# Nanobody mutations against 13822_t:CDS:1

The target was 13822_t:CDS:1 from Gigasporaceae, possibly a single domain of it.

Target sequence: MEHLCEDMFFAALKDYQCEKYEASFEKFKKAAYKYIANSKYKDYAKYYLALHYKLGKPIKNDKKAYELFNEVTRAQSDSKYKDYAKYHLALHYKDIKNYKNAYDLFNQVAKSNSRYNDDAKYMLAKCYESGRGVGKDYKRAFDIYLDLLGGKSHYENSDKKYYNKELEDDVKFKLANCYSNGQGVAKDDNKAYQLYLDLSKSKKY

Starting nanobody (both chains numbered sequentially): EVQLVESGGGLVQTGDSLRLSCAASGSDSRFVFMAWFRQAPGKQRELVARVKRNGDLNYADFAKVRFTISRDTAKQTVYLQMSSLRPEDTAVYYCAVRDLSGEYWGQGTQVTVSS

Predicted structure:
Amino acid sequence: MEHLCEDMFFAALKDYQCEKYEASFEKFKKAAYKYIANSKYKDYAKYYLALHYKLGKPIKNDKKAYELFNEVTRAQSDSKYKDYAKYHLALHYKDIKNYKNAYDLFNQVAKSNSRYNDDAKYMLAKCYESGRGVGKDYKRAFDIYLDLLGGKSHYENSDKKYYNKELEDDVKFKLANCYSNGQGVAKDDNKAYQLYLDLSKSKKY
Amino acid sequence: EVQLVESGGGLVQTGDSLRLSCAASGSDSRFVFMAWFRQAPGKQRELVARVKRNGDLNYADFAKVRFTISRDTAKQTVYLQMSSLRPEDTAVYYCAVRDLSGEYWGQGTQVTVSS
Repeated sequence: MEHLCEDMFFAALKDYQCEKYEASFEKFKKAAYKYIANSKYKDYAKYYLALHYKLGKPIKNDKKAYELFNEVTRAQSDSKYKDYAKYHLALHYKDIKNYKNAYDLFNQVAKSNSRYNDDAKYMLAKCYESGRGVGKDYKRAFDIYLDLLGGKSHYENSDKKYYNKELEDDVKFKLANCYSNGQGVAKDDNKAYQLYLDLSKSKKY
Repeated sequence: EVQLVESGGGLVQTGDSLRLSCAASGSDSRFVFMAWFRQAPGKQRELVARVKRNGDLNYADFAKVRFTISRDTAKQTVYLQMSSLRPEDTAVYYCAVRDLSGEYWGQGTQVTVSS
């Protein structure tokens, strides 16, 4: 019984990773709802089903995505997908301007060892920078941006399975602005210039 | 340019203590972190302990109980107090620091723990 749900989940995940989104979506629905026996893979499948609804691949439904992410965070099984779901819930709260709940969830994810740890820290820094959900604090924002850029050695890259160059460039841009404007750190045009120069090699900047 | 000078390694017996020291010079940059790594023969270099700019500490599981990292910011020096040393702690220990410009490494100091 649990073995059948597990097999369906991994079959769905394989289709998802191959971008076969319609097949993946139907299989995640089966893994989440078809089998009677309680299985941790039901909650795992609900996470990916929520992603399908959020991304609109194949069908966008923000309400169902939100409801499924909520179910995942309340699951009895202890899994990495709880923190993943919290991150997406935080983004939802930010989008509807419920900044306090967004901040609280970003803070929880930032303290976890989730794949979204760095993304959540970035969002926290933006909360402090703008005073959304928490009192404005340029120093706290600067310290988080600095940690995101250089808080680990390149010899620790095996622990960064989900490295994100775009996030790194976004953080560099934020740090450059901090130095340029003296926000959270003493103004330093030379450091700002060096960071902007590094960004000239980026596709986005 | 940042230069790192490590000291305190040597040959010791099981159960002994050692204190490693690493002084950084040549740059006035405030470091994002200062850390100790080690590399045993035939193994990959691994983190032992790190102290971040905000004071946060990170330890590898094998080091959490027996090793203590500390920093003297005024001297730009990082220390690793190693206690209850075991033969499996035998390795070259490397000091590492990072700033926004790059990551800098010492030459390493040998620690050998005999039975």

All structures and binding effects described here were computed, not observed in experiments.

## The binder's CDR loops

Trial 1 made Phe33Trp + Lys52Arg + Arg53Tyr + Arg98Trp across all three CDRs. The starting design had no reliable placement on the target, so the old residues had no known partners. Predicted affinity after these mutations was reduced. The variant could not be placed with confidence either, leaving no contacts to explain the loss.

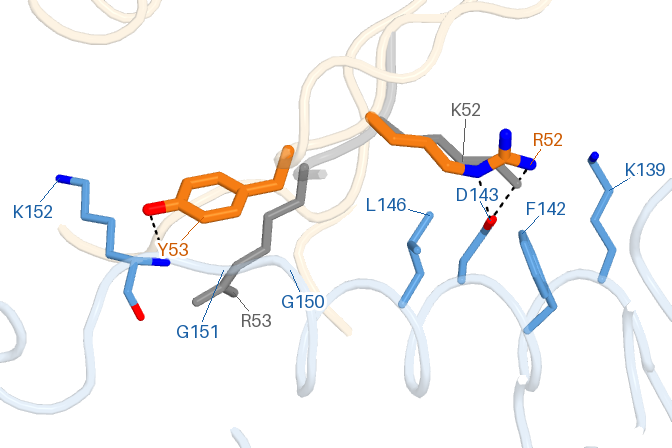
Lys52Arg + Arg53Tyr near target Asp143, Leu146 and Gly150, with the old binder laid onto the new pose, old side chains in gray, new ones in orange and target residues in blue. These views use one predicted model apiece and draw its polar contacts as dashes; the text goes by what most predictions agree on, which may be fewer bonds.

Trial 2 made Glu103Leu in CDR3 of the starting design, exchanging an acid with no established contacts for a hydrophobic side chain. With this mutation, the binder was predicted to bind worse. Its position remained uncertain, so the structure offered no explanation.

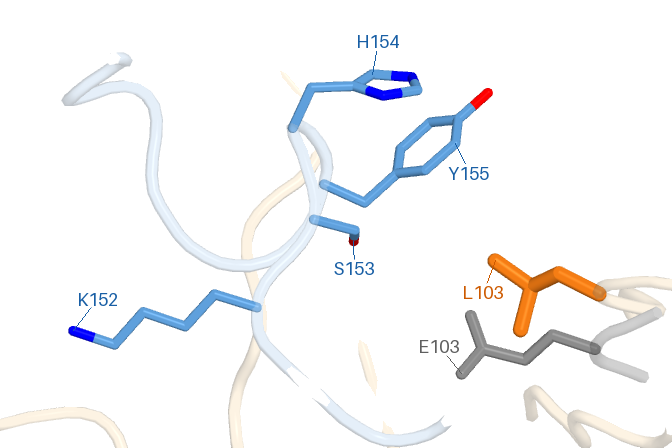
Glu103Leu beside target Lys152, Ser153, His154 and Tyr155.

Trial 3 made Arg53Tyr + Asn54Ser in CDR2, where neither old residue had a known partner. Predicted binding improved, and this became the best design so far. The binder now had a defined pose, with Tyr53 resting against target Leu146 and Ser54 grazing target Asp147. An aromatic ring plausibly suited the leucine better than a charged arginine did, although the gain could not be divided between the two mutations.

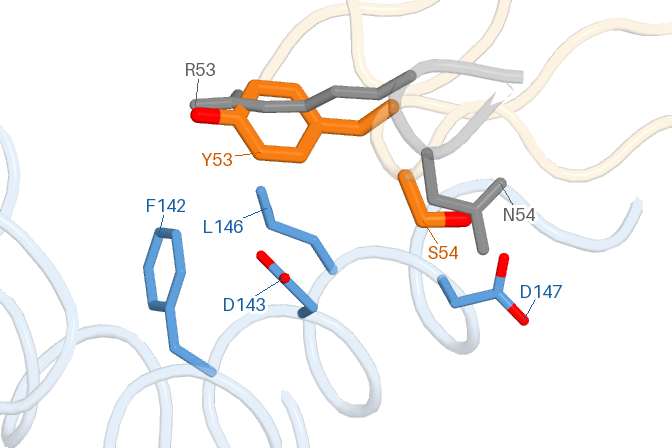
Arg53Tyr + Asn54Ser facing target Phe142, Asp143, Leu146 and Asp147.

## CDR2, CDR3 and the target loop from Gly151 to Ser153

Trial 4 made Glu103Asp in CDR3. The glutamate had hydrogen-bonded to target Ser153 and lain against it. Grafting this mutation onto the best design so far left its predicted grip about the same, and it was not kept. The shorter Asp103 had no stable partner. Binder Val32 also left target Gly150, and binder Arg98 lost its packing on target Leu149 and its salt bridge to target Glu168. The contacts did not explain why these losses cost so little.

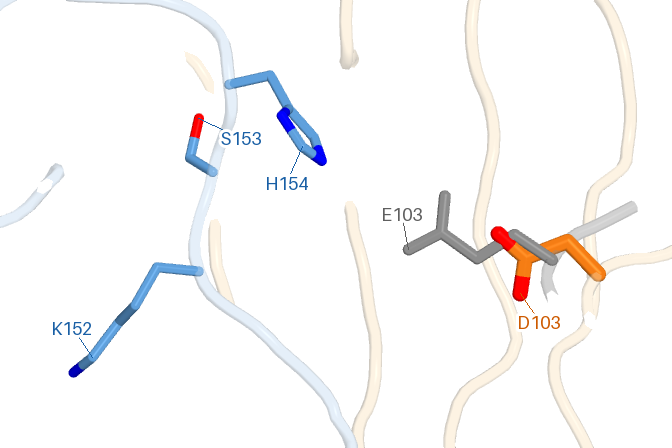
Glu103Asp beside target Lys152, Ser153 and His154.

Trial 5 made Arg50Gln + Arg98Ser. In CDR2, Arg50 had formed a salt bridge with target Glu156 and a hydrogen bond to the target's Gly151 backbone. In CDR3, Arg98 had paired with target Glu168, packed against target Leu149 and hydrogen-bonded to the target backbone at Leu149 and Lys152. Carrying both mutations, the binder formed a far weaker predicted interaction than the best design so far, and lost its defined pose. Shorter, neutral side chains probably could not replace these charge pairs, though either mutation might have dominated.

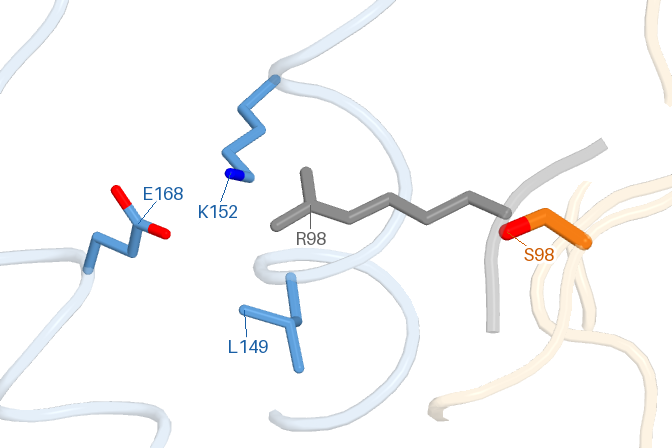
Arg98Ser near target Leu149, Lys152 and Glu168.

Trial 6 made Glu103Asn, again replacing the CDR3 glutamate that hydrogen-bonded to target Ser153. Computed affinity fell, and the binder could no longer be placed reliably. Aspartate, which is similar in size to asparagine, had been tolerated, whereas neutral asparagine and leucine both fared worse. This suggested that negative charge helped here, although no salt bridge accounted for it.

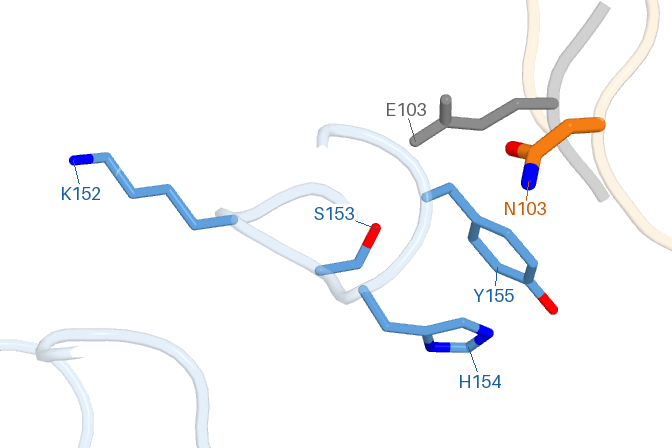
Glu103Asn beside target Lys152, Ser153, His154 and Tyr155.

## CDR1 and the middle of CDR3

Trial 7 made Ser101Thr in CDR3, where the serine had no lasting contact with the target. The binder was predicted to bind better, and the mutation was carried forward. Thr101 nestled against target Gln194, Leu195 and Asp198, while binder framework residue Phe37 gained contact with target Ser153. Threonine's extra methyl group probably supplied packing against the leucine, with its hydroxyl remaining compatible with the polar neighbors.

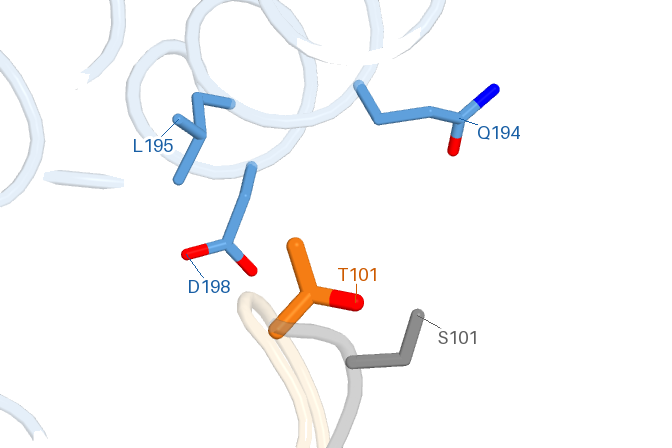
Ser101Thr against target Gln194, Leu195 and Asp198.

Trial 8 made Phe33Thr in CDR1, replacing a ring that had lain over target Gly150 and Ser153. Modelled binding worsened. Thr33 made a hydrogen bond to the target's Gly150 backbone, but binder Phe37 left target Ser153, and binder Arg50 and Arg98 lost their bonds to the target backbone at Gly151 and Lys152, respectively. Glycine leaves its backbone exposed to a flat ring, and that fit may have steadied the surrounding contacts in a way the new hydrogen bond could not.

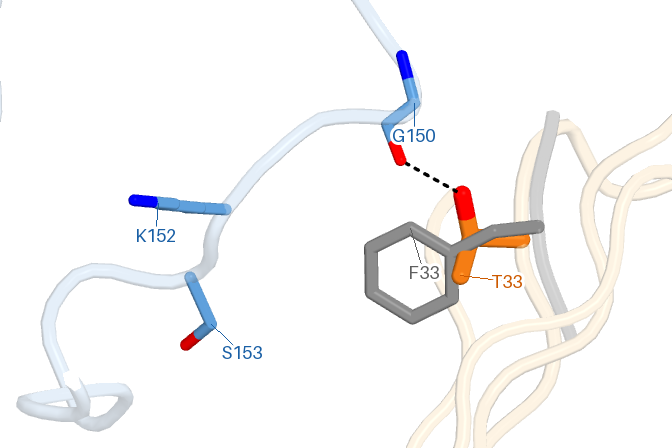
Phe33Thr near target Gly150, Lys152 and Ser153.

Trial 9 made Phe33Lys + Asp56Asn + Leu100Ala + Thr101Leu. Phe33 had covered target Gly150 and Ser153, and Asp56 in CDR2 had sat near the like-charged target Asp147. In CDR3, Leu100 had packed against target Tyr179, Lys191 and Leu195, and Thr101 against target Gln194, Leu195 and Asp198. Grafting this set onto the best design so far greatly loosened its predicted grip, and no dependable pose remained. Altering several packing residues at once probably outweighed any relief of charge repulsion, but no single mutation could be blamed.

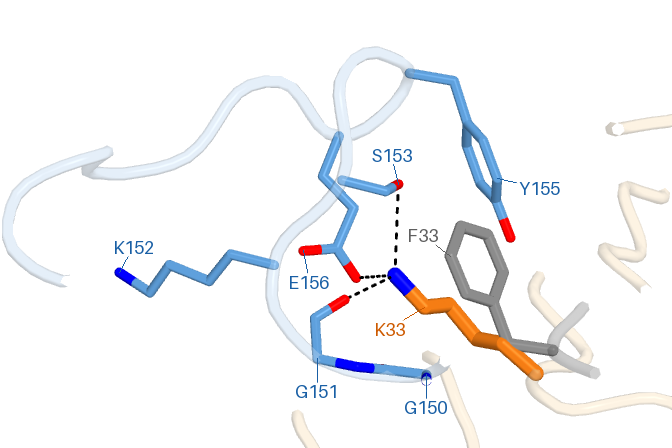
Phe33Lys beside the target stretch from Gly150 to Glu156.

Trial 10 made Arg30Val in CDR1, where the arginine had no persistent partner. Carrying valine, the binder formed a stronger predicted interaction and became the best design so far. Val30 packed against target Lys191, and binder Ser54 gained a hydrogen bond to target Asp147. Meanwhile, binder Val32 left target Leu146, and binder Lys52 lost a salt bridge to target Asp147. A compact, nonpolar residue likely suited the neighborhood of a target lysine better than another positive charge did.

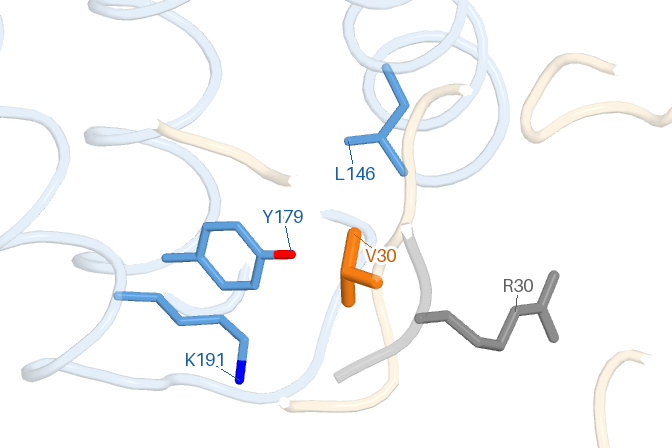
Arg30Val near target Leu146, Tyr179 and Lys191.

## The CDR2 and CDR3 flanks

Trial 11 made Leu57Thr + Glu103Asp. Leu57 in CDR2 had no steady partner, while Glu103 had packed against target Ser153 and hydrogen-bonded to both that serine and the target's His154 backbone. Predicted affinity after the pair was reduced. Thr57 stayed out of contact and Asp103 only brushed target Ser153. Binder Phe33 and Phe37 both left that serine, and binder Arg50 lost its bond to the target's Gly151 backbone. Aspartate's shorter reach may have mattered more in this design than in trial 4, but Leu57Thr could also have been responsible.

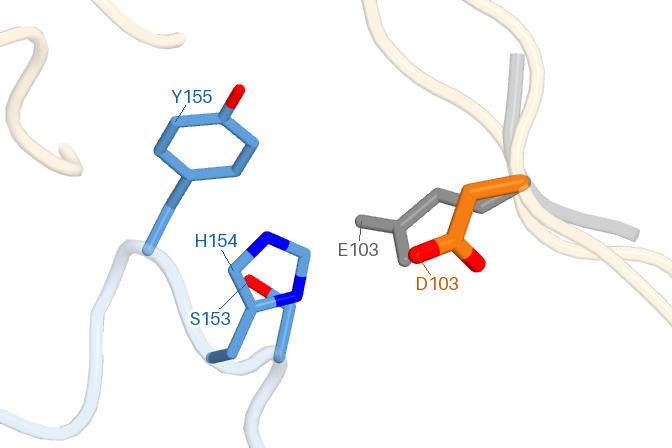
Glu103Asp beside target Ser153, His154 and Tyr155.

Trial 12 made Tyr53Leu + Arg98Leu. Tyr53 had rested on target Leu146. Arg98 had kept its contacts with target Leu149, Lys152 and Glu168, while lying close to the like-charged target Lys172. With both leucines, the binder was predicted to bind far worse, and its placement became uncertain. A leucine side chain at 98 could make neither the salt bridge nor the hydrogen bonds, a likely cost, although loss of the Tyr53 ring may have contributed.

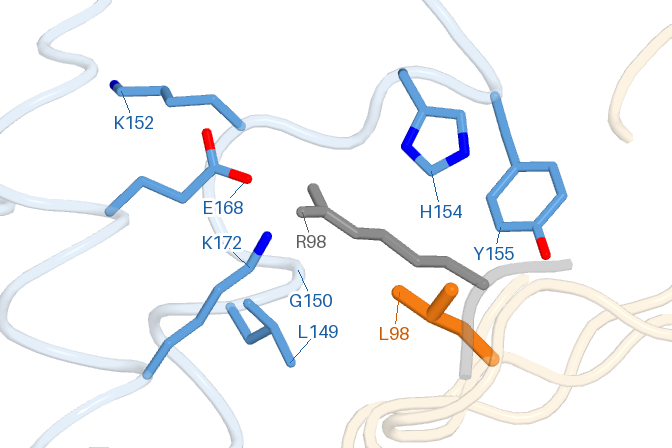
Arg98Leu among target Leu149, Lys152, Glu168 and Lys172.

Trial 13 made Ser29Thr + Asp56Ser + Arg98Lys + Gly102Asn. Ser29 in CDR1 and Gly102 in CDR3 had no stable contacts. Asp56 had been near target Asp147, and Arg98 had engaged target Leu149, Lys152 and Glu168, close to target Lys172. Predicted binding improved, and all four mutations were kept. Lys98 preserved the backbone hydrogen bonds, packing and salt bridge without the close approach to target Lys172. Ser56 lightly touched target Asp147, binder Lys52 stopped packing on that aspartate, and Thr29 and Asn102 found no steady partners. Relief of like-charge repulsion at 56 and 98 was a plausible cause, though neither mutation was tested alone.

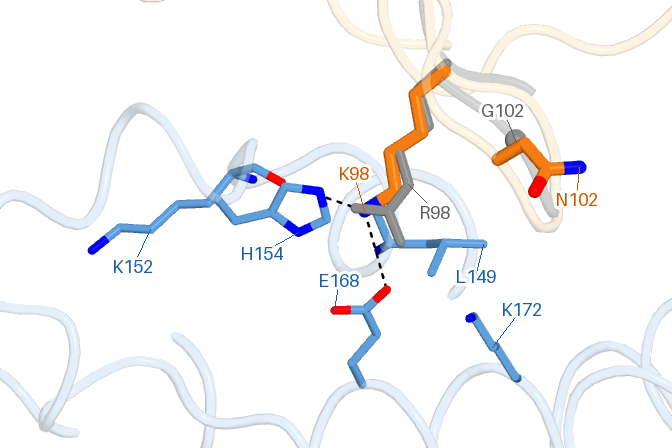
Arg98Lys + Gly102Asn near target Leu149, Lys152, Glu168 and Lys172.

## The target helices around Leu146, Glu156 and Leu195

Trial 14 made Val30Arg + Leu100Arg. In the best design so far, Val30 in CDR1 lay against target Leu146, and Leu100 in CDR3 against target Tyr179, Lys191 and Leu195. Grafting in the arginines sharply loosened the predicted grip and left no trustworthy pose. The first mutation undid the favorable change of trial 10. The second probably forced a bulky positive group into a largely hydrophobic site beside a target lysine. Their separate costs were unknown.

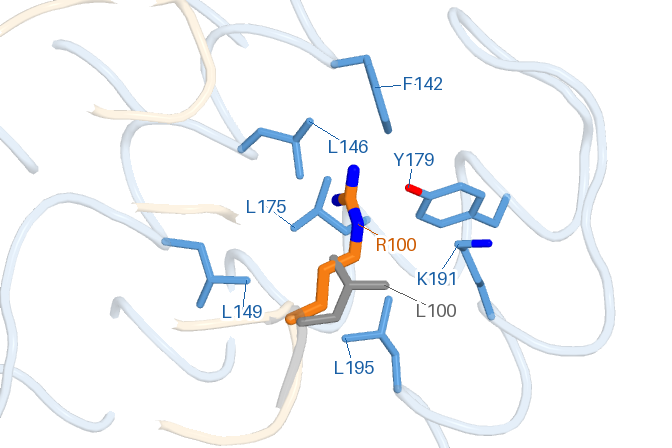
Leu100Arg among target Leu146, Tyr179, Lys191 and Leu195, with the variant laid onto the earlier design's pose.

Trial 15 made Val30Leu + Arg50Glu. Val30 had touched target Leu146, while Arg50 in CDR2 had bonded to target Glu156 and the target's Gly151 backbone. Carrying this pair, the binder formed a weaker predicted interaction than the best design so far. Leu30 still reached target Leu146, but Glu50 only skimmed target Lys152. Binder Phe33, Arg45 and Leu47 came away from target Ser153, Tyr155 and Glu156, respectively, although binder Lys52 regained contact with target Asp147. Reversing the charge opposite target Glu156 seemed the likelier cause, but it was not isolated.

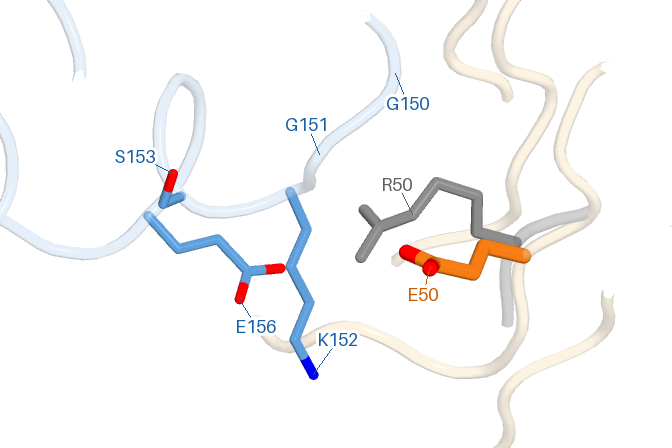
Arg50Glu near target Gly151, Lys152 and Glu156.

Trial 16 made Thr101Asp in CDR3, where threonine had packed against target Leu195 and Asp198. Computed affinity was greatly reduced. Asp101 put a negative charge next to target Asp198. Farther away, binder Leu47 left target Glu156, and binder Lys98 lost its packing on target Leu149 and its bond to the target's Lys152 backbone. Repulsion between the acids, together with the lost methyl group, probably unsettled CDR3.

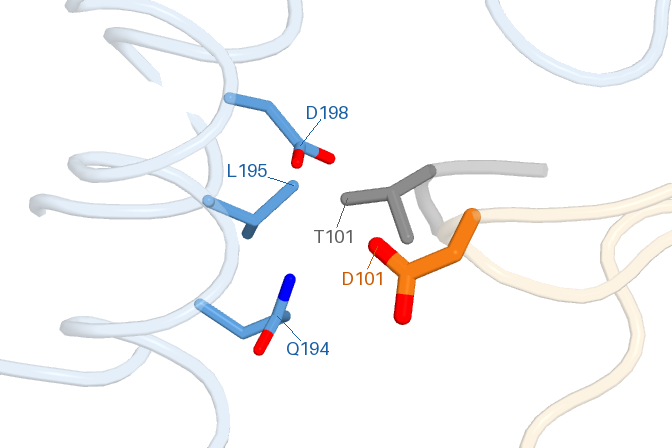
Thr101Asp facing target Gln194, Leu195 and Asp198.

## The whole interface

The best design overall came from trial 13 and carried Ser29Thr + Arg30Val + Arg53Tyr + Asn54Ser + Asp56Ser + Arg98Lys + Ser101Thr + Gly102Asn. It was predicted to bind far better than the starting nanobody, with moderate confidence in the modelled interface.

Final sequence: EVQLVESGGGLVQTGDSLRLSCAASGSDTVFVFMAWFRQAPGKQRELVARVKYSGSLNYADFAKVRFTISRDTAKQTVYLQMSSLRPEDTAVYYCAVKDLTNEYWGQGTQVTVSS

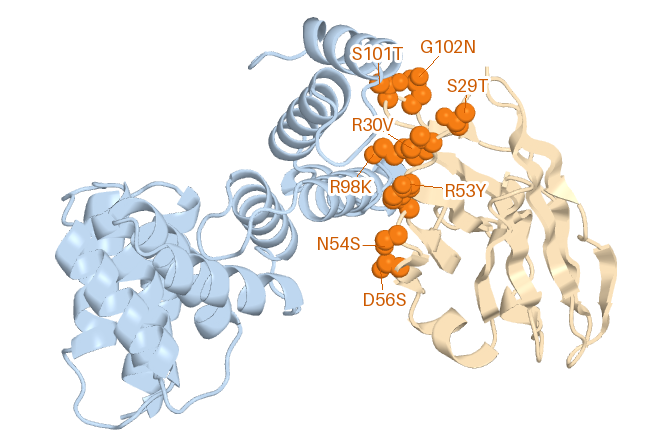
The final complex, with the target in pale blue, the binder in pale orange and side chains that differ from the start as orange spheres.

The predictions favored nonpolar cover for the target helix bearing Leu146, Leu149 and Gly150, supplied by binder Val30, Val32, Phe33 and Tyr53, with Ser54 hydrogen-bonding to target Asp147. On the target helix bearing Leu195, they favored hydrophobic Leu100 and small, neutral Thr101 from the binder. Support was clearest at binder positions 30, 33 and 101, where single mutations changed the outcome.

Around the target loop, the predictions favored long, positive side chains at binder positions 50 and 98, able to pair with target Glu156 and Glu168 while bonding to the target backbone. They also preferred an acid at binder position 103, with glutamate best reaching target Ser153. Binder framework residues Phe37, Arg45, Leu47 and Trp105 covered target Tyr155 and Glu156 but were never varied.

The predictions argued against an acid at binder position 101, arginine at 30, a neutral residue at 103 and a small replacement for Phe33. Less directly, from combined mutations, they disfavored removing the positive charge at 50 or 98, shrinking or charging Leu100, and placing an acid at 56 beside target Asp147.